# Side-chain chemistry at a minibinder interface with MraZ

The site examined on MraZ, a transcriptional regulator from Alphaproteobacteria, posed a mixed chemical problem. Aliphatic side chains lay among arginines and lysines along a helix and a strand, with loops nearby, so a partner had to cover nonpolar surface while accommodating positive charge.

Target sequence: MSLFLSTYINKIDRKGRVSVPSAFRAALTSQPTGGVIVFKSYTLPALEAYHRDRMQALSDSLDQLDLFSENQEDLAAALFADAQQLTWDPEGRIMIPDSFLAFAHLEDSVAFVGRGPTFQLWNPQRFEKHQEEARARIRSKKITLKLPAKEGAPV

Starting minibinder, 92 residues: SDDDADVLVYAWYSPKEGAFVVRIRFGPEYSDEEKRREIFEDIPVLLFDQIGMQGVFLRGQRYETEEHPEYIERTFRIPMTEEEYRLRLRGR

Structure prediction before any mutation:
């Protein structure tokens, strides 16, 4: 099982190559078949990055039933329209296609943002602004986190 | 009411289900689906800032919906072993 945590910022070279963080590469190579599937996010100015096996599991779910939330059918369409498998070179770098660079506004650097089972590629300044806007919304919209005392589920 | 919050978020690890559970209760002003979707982007930031929880991304996740006269509640179950849960809490 792949686990992607933390945020790493790496520079893009003049050829559009960028190092994938070693922790993320280790998580991607723990599988029988290597590779990361990258596609444009439907809702964010970012690229989504999925392990190949997770992408396959999503595809298999489409064949059985509409098990998806309101946005999952849109993600499935992206799987078949513009998703690309990217592999890294011996130095751990991937080549980001020009259309992806333009979509996510990637210029001189990329933020690799762990999302648990997946990760995202962001323009670092846009990611920071996105996080600040979320904090502002949390305050203004009175979004309140309730935690159980100790055990598990609240009742 | 004793809850002035417009959105209540409950989050916990369920060993029995092998999942991290996020339950969101949307107040009446969130009857519109687009408004509810906007909140999904705020949950990862909320969890990280308040409890150090990393890697929770709700868009594209399966969820169950309960509709009540005064609120809508959505429950996400994110498959996760207890070891993975502890690892995700070490982000602070």
């Amino acid at each position: 099982m792949s686990l992607f945590l933390s945020t790493y910022i790496n520079k893009i070279d003049r050829k559009g190559r960028v190092s994938v963080p070693s922790a993320f590469r280790a998580a991607l190579t723990s599988q029988p078949t290597g590779g990361v599937i990258v596609f444009k996010s439907y809702t964010l100015p970012a690229l989504e990055a999925y392990h190949r096996d997770r992408m396959q599991a999503l595809s298999d779910s489409l064949d059985q039933l509409d098990l998806f939330s309101e946005n999952q059918e849109d993600l499935a369409a992206a799987l078949f329209a513009d998703a690309q498998q990217l592999t890294w070179d011996p130095e751990g770098r991937i080549m980001i296609p020009d259309s992806f660079l333009a979509f996510a506004h990637l210029e001189d650097s990329v933020a690799f943002v762990g999302r648990g089972p997946t990760f995202q590629l962001w323009n670092p300044q846009r990611f920071e602004k996105h996080q600040e806007e979320a904090r502002a919304r949390i305050r203004s919209k009175k979004i309140t986190l309730k935690l159980p005392a100790k055990e598990g589920a609240p009742v | 009411s004793d809850d002035d919050a417009d959105v209540l978020v409950y989050a916990w690890y369920s060993p029995k289900e092998g999942a991290f559970v996020v339950r969101i209760r949307f107040g009446p002003e969130y009857s519109d689906e687009e408004k509810r979707r906007e909140i999904f982007e705020d949950i990862p930031v909320l969890l990280f800032d308040q409890i150090g929880m990393q890697g929770v991304f709700l868009r594209g996740q399966r969820y169950e919906t309960e509709e009540h006269p005064e609120y809508i509640e959505r429950t996400f179950r994110i498959p996760m072993t207890e070891e993975e849960y502890r690892l995700r809490l070490r982000g602070r």

All structures and binding outcomes here were predicted, with no affinity measurements behind them. Each mutant was made from, and compared with, the best design so far, called the reference. Target residues are marked as such; all others are the binder's.

## The first helix and the following loop

Leu8→Gln/Leu46→Phe/Tyr63→Leu came out level with the starting design in the prediction and was not kept. Gln8 still lay against target Lys146, while Phe46 retained target Ile138 and Leu145 and added Ile143 and Thr144. The ring apparently fitted, without net benefit.

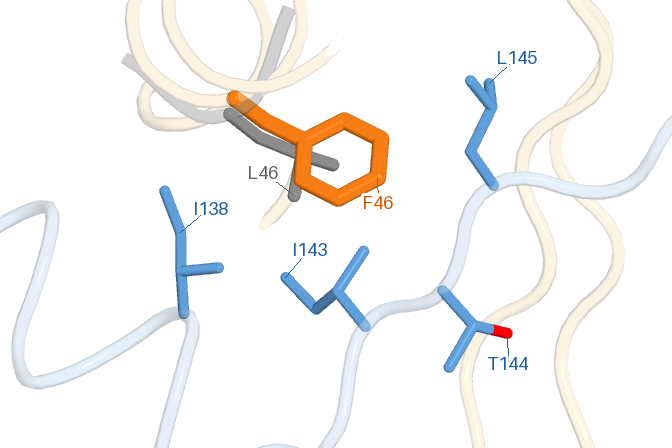
Leu46→Phe, with the old side chain gray, the new one orange, and target Ile138, Ile143, Thr144 and Leu145 blue. Only one of the repeated predictions is pictured each time, with dashes for its possible hydrogen bonds; the text follows the consensus of the predictions, so the two can differ.

Gln54→Arg/Arg74→Tyr outperformed the reference in silico and replaced it. Like glutamine, Arg54 rested on target Leu5 and hydrogen-bonded to target Ser6, where the earlier bond had been to the backbone. Position 74 made no lasting contact, so the interface offered little explanation for the gain.

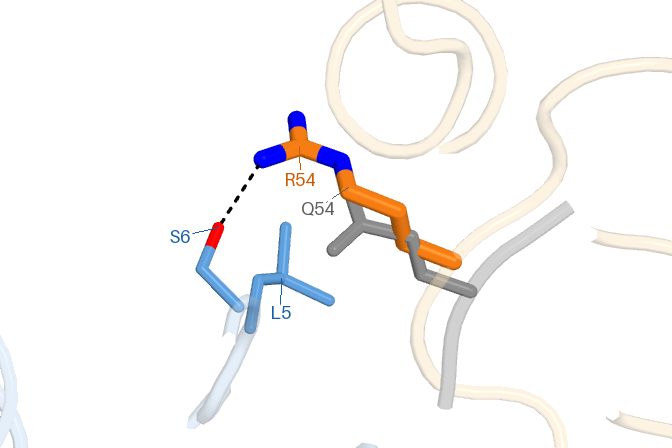
Gln54→Arg beside target Leu5 and Ser6.

With Phe40→Leu/Gly55→Ala/Phe57→Asn, the modelled interface improved, and all three were carried forward. Ala55 exchanged glycine's backbone hydrogen bond to target Gly116 for packing against target Arg115. Asn57 gave up most of the ring's contact with target Leu44 and Arg115, and Leu40 made none. The added methyl may have helped, but was not tested alone.

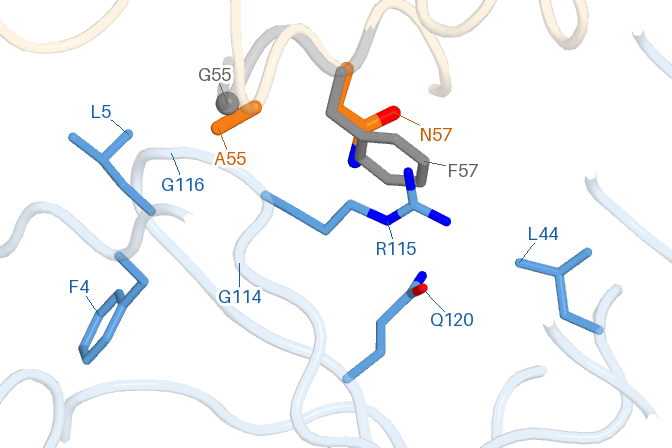
Gly55→Ala/Phe57→Asn near target Leu44, Arg115 and Gly116.

Asp2→Glu/Leu46→Val/Leu47→Glu was expected to be a far weaker binder, and could not be placed reliably on MraZ. Both leucines had covered target Leu145, with Leu46 also reaching target Ile138. Shortening one and charging the other plausibly disrupted this hydrophobic patch.

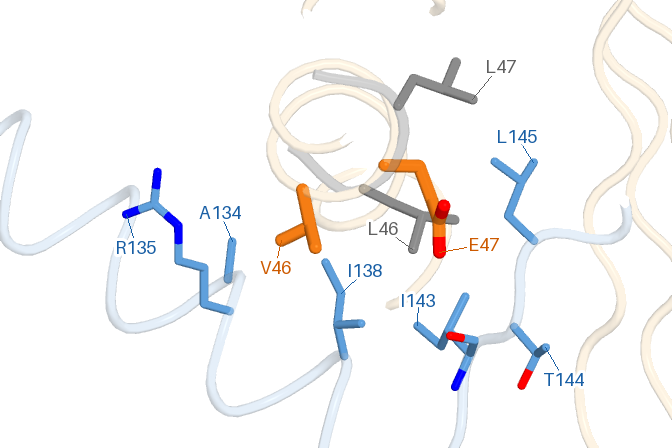
Leu46→Val/Leu47→Glu laid onto the earlier pose, near target Ile138 and Leu145.

Asp49→Glu/Ile51→Arg/Arg88→Glu fell far behind in the prediction, again without a trustworthy complex. Asp49 had formed a salt bridge with target Arg135, and Ile51 had grazed target Leu145 and Leu147. Because glutamate preserves the negative charge, an arginine beside those leucines was a reasonable, though unproven, suspect.

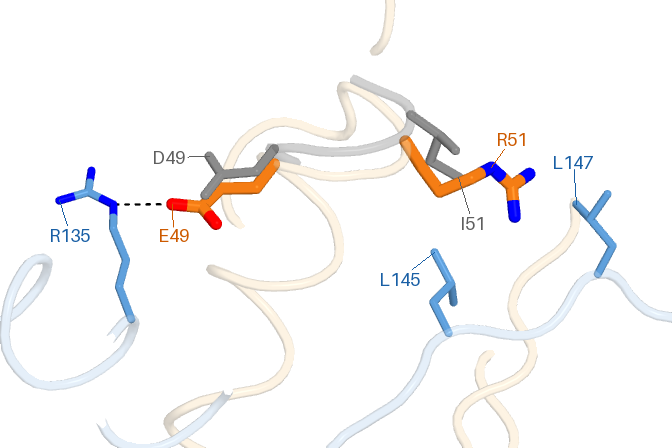
Asp49→Glu/Ile51→Arg with target Arg135, Leu145 and Leu147.

Leu8→Ile/Asp42→His/Ile43→Arg underperformed severely in silico, leaving the binding geometry uncertain. Asp42 had paired with target Arg137, and Ile43 had brushed target Ile143. Removing an acid while adding arginine probably suited this basic surface poorly.

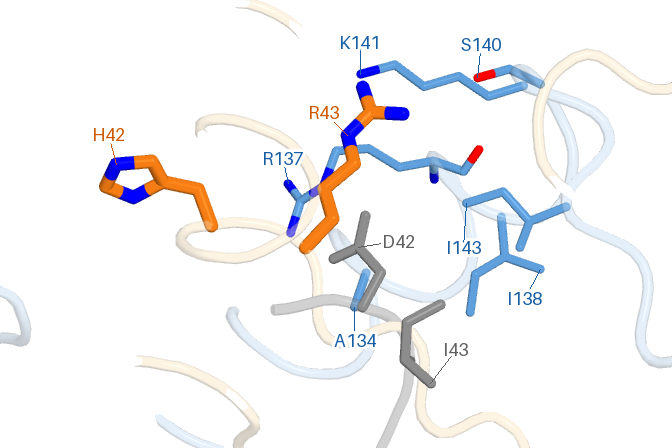
Asp42→His/Ile43→Arg superimposed on the earlier pose, near target Arg137 and Ile143.

Arg37→Gln/Arg59→Glu left the prediction essentially unchanged and was set aside. Position 37 had no persistent partner before or after. Glu59 lost arginine's hydrogen bond and packing with target Thr43, suggesting that these contributed little.

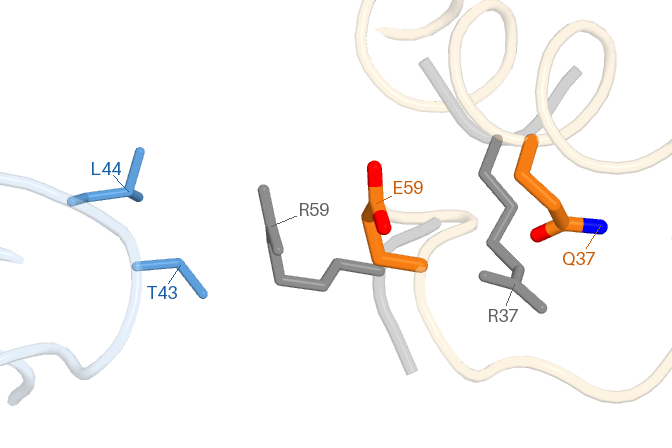
Arg37→Gln/Arg59→Glu with target Thr43 and Leu44.

Asp32→Glu/Arg37→Gln/Glu38→Thr came out ahead in the prediction and became the reference. Gln37 now met target Arg137, position 38 shifted its light contact from target Lys141 to Ile143, and Glu32 remained unengaged. Nearby, Glu41 gained a salt bridge to target Arg137 and contact with target His130, while Arg36 reached target Phe68. The helix may have settled more favorably, although Gln37 had brought no net gain in the preceding combination.

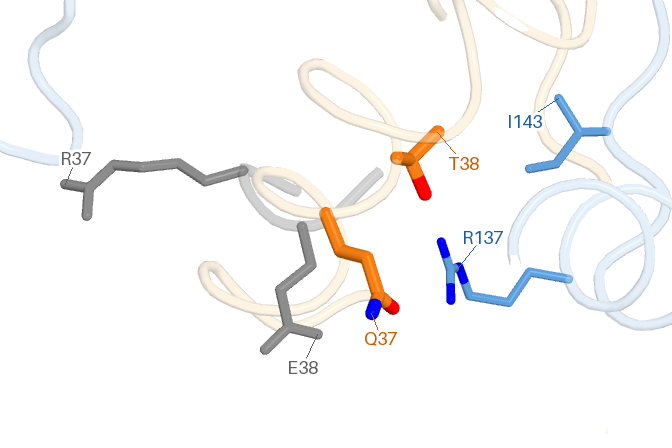
Arg37→Gln/Glu38→Thr near target Arg137 and Ile143, with the old binder laid onto the new pose.

## The loops and their neighbors

The modelled interface deteriorated sharply with Ala55→Pro/Gly60→Ala/Tyr63→Ala. Pro55 still met target Arg115 and position 60 remained peripheral, but Ala63 lost tyrosine's packing against target Leu65 and Asp66. Since leucine had been tolerated at 63 earlier, backbone restriction from adding proline and removing glycine was also plausible.

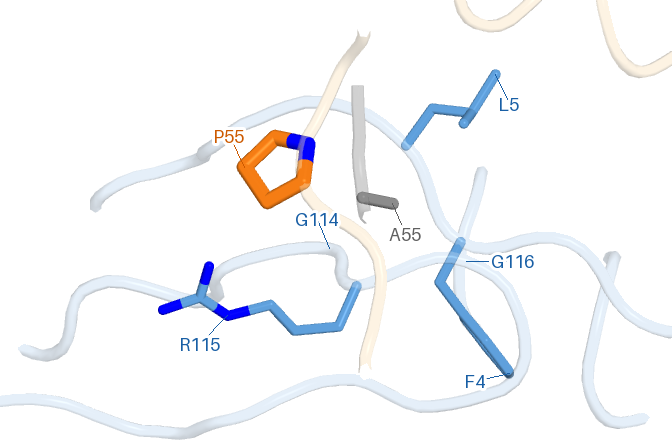
Ala55→Pro beside target Gly114, Arg115 and Gly116.

Asp42→Thr/Ala55→His was expected to bind much more weakly. His55 made additional contacts, including hydrogen bonds to the backbone of target Ser6 and Gly114, whereas Thr42 reduced the salt bridge with target Arg137 to a hydrogen bond. The lost charge, or the cost of accommodating histidine, may have outweighed the new contacts.

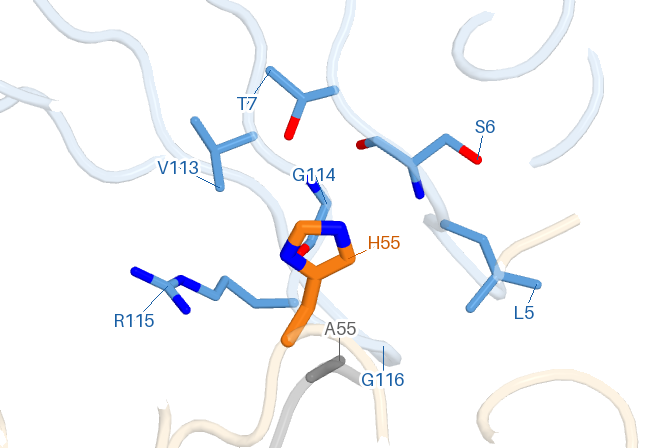
Ala55→His among target Leu5, Ser6, Gly114 and Arg115.

Pro15→Glu/Gly27→Tyr matched the reference in silico and was not retained. Neither original residue had engaged MraZ steadily. Tyr27 did not either, and Glu15 approached the similarly charged target Glu151 without an evident net penalty.

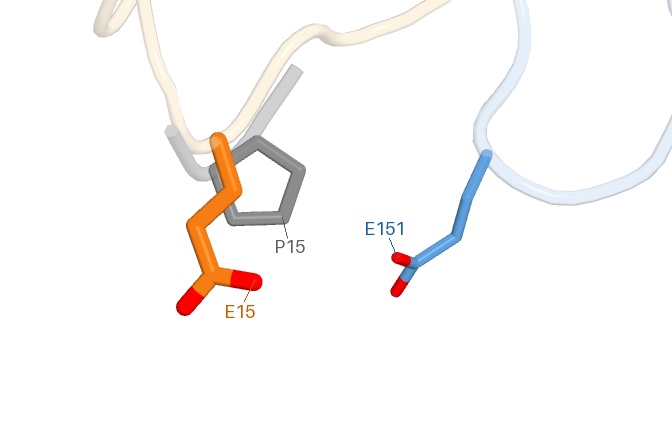
Pro15→Glu near target Glu151.

## The paired strand and the helix face

Asp6→Arg/Tyr10→Val/Val45→Trp came out far behind in the prediction. Arg6 made a backbone hydrogen bond with target Lys142 but brought like charges together, and Val10 lost contact with target Lys146. Trp45 traded target Arg135 for Gln131, while Asp42 lost its packing against target Ala134 and Ile138. Repulsion and crowding of the helix could both have contributed.

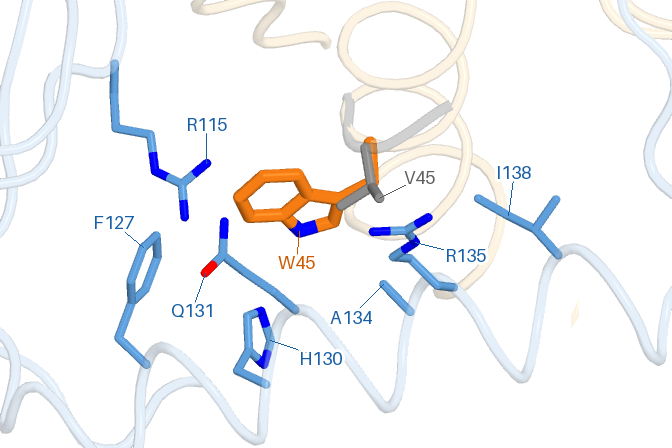
Val45→Trp facing target Gln131, Ala134, Arg135 and Ile138.

The modelled interface held steady with Val7→Ile/Ile43→Ala/Leu87→Arg, so the reference stood. Ile7 preserved the backbone hydrogen bond to target Thr144 and the packing on target Ile143, adding target Lys141. Ala43 lost a marginal contact, and Arg87 only skimmed target Leu3, where leucine had packed.

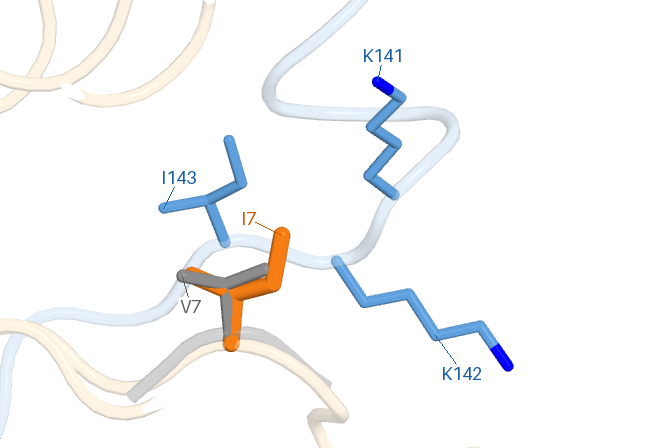
Val7→Ile beside target Lys141, Lys142 and Ile143.

Glu32→Pro/Ile43→Thr/Arg59→Lys was expected to bind about as well as the reference, which was kept. Pro32 and Thr43 had no regular partners, and Lys59 gave up arginine's hydrogen bonds to target Tyr42 and Thr43. The bonds from position 59 again appeared dispensable.

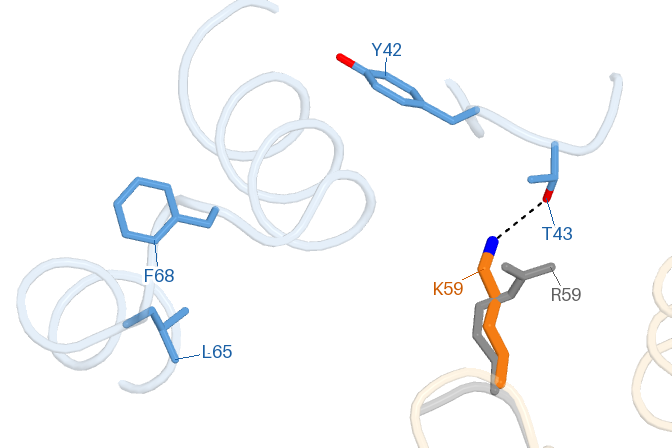
Arg59→Lys near target Tyr42 and Thr43.

Ala11→His/Asp42→Asn/Ala55→Val greatly underperformed in silico and yielded no dependable placement. Asparagine resembles aspartate in shape but lacks the charge that had paired with target Arg137. Larger residues also replaced the alanines beside target Leu145 and Arg115, so charge loss could not be separated from possible crowding.

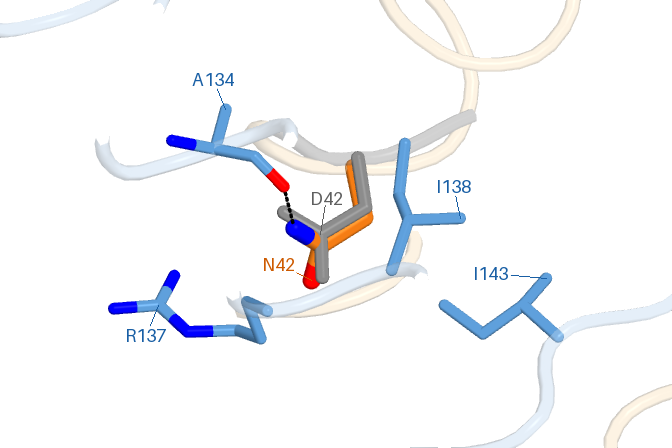
Asp42→Asn with target Ala134, Arg137, Ile138 and Ile143.

Val7→Ile/Arg59→Glu/Thr65→Lys drew level in the prediction and was not adopted. Ile7 again maintained the strand pairing, and Lys65 stayed out of contact. Glu59 lost arginine's hydrogen bonds and lay near target Glu48, a potential repulsion that seemed tolerable.

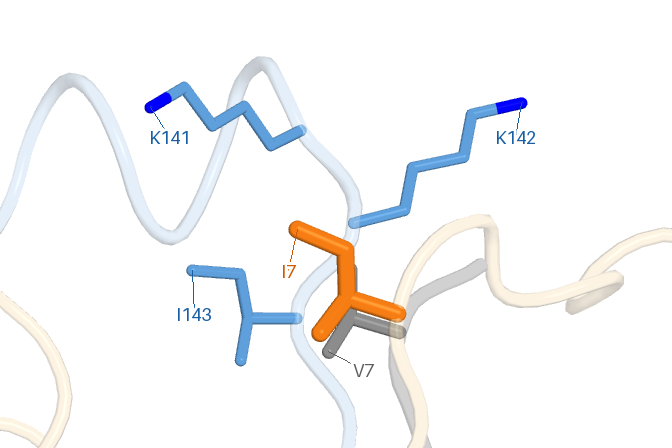
Val7→Ile alongside target Lys141 and Ile143.

With Asp42→Phe/Arg62→Phe/Leu87→Ile, the modelled interface deteriorated greatly. Phe42 touched the same residues as aspartate, yet target Arg137 lost its salt bridges to both position 42 and Glu41. Packing from position 62 to target Gln64 and from 87 to target Leu3 also disappeared. Nonpolar contact probably could not substitute for charge pairing, though the other losses may have mattered.

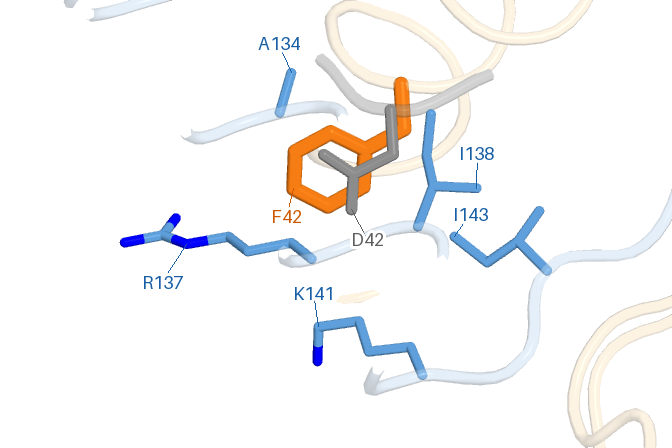
Asp42→Phe against target Ala134, Arg137, Ile138 and Ile143.

Val7→Thr/Leu40→Val/Arg59→Glu performed on a par with the reference in silico and was not carried forward. Threonine, β-branched like valine, kept the packing on target Ile143 and the backbone bond to target Thr144. Val40 lightly touched target Thr43, to which Glu59 hydrogen-bonded despite the nearby target Glu48.

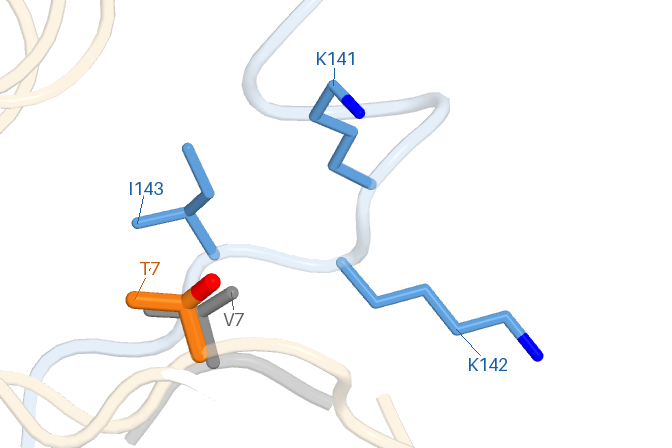
Val7→Thr beside target Lys141, Lys142 and Ile143.

## The assembled interface

The best design overall carried Asp32→Glu/Arg37→Gln/Glu38→Thr/Phe40→Leu/Gln54→Arg/Gly55→Ala/Phe57→Asn/Arg74→Tyr. It was expected to be a far stronger binder than the starting design, and its interface was modelled with confidence.

Final sequence: SDDDADVLVYAWYSPKEGAFVVRIRFGPEYSEEEKRQTILEDIPVLLFDQIGMRAVNLRGQRYETEEHPEYIEYTFRIPMTEEEYRLRLRGR

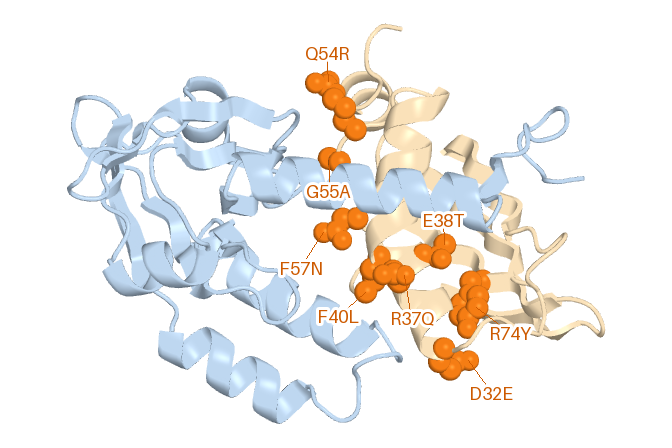
The final complex, with MraZ pale blue, the binder pale orange, and side chains that differ from the start as orange spheres.

The predictions favored a binder that paired its first strand, through positions 7 and 9, with target Thr144 and Lys146; valine, isoleucine and threonine all served at 7. On the helix, they favored nonpolar Val45, Leu46 and Leu47 over target Ile138 and Leu145, flanked by acids: Glu41 and Asp42 for target Arg137, and Asp49 for target Arg135. The preferred loop placed Arg54 at target Leu5 and Ser6, and a small Ala55 at target Arg115. Position 59 tolerated either charge.

The computed results argued against removing the charge at 42, introducing charge at 43, 47 or 51, placing tryptophan at 45, or going beyond alanine in size at 55. These cautions remained inferences, because every replacement had been tested alongside others.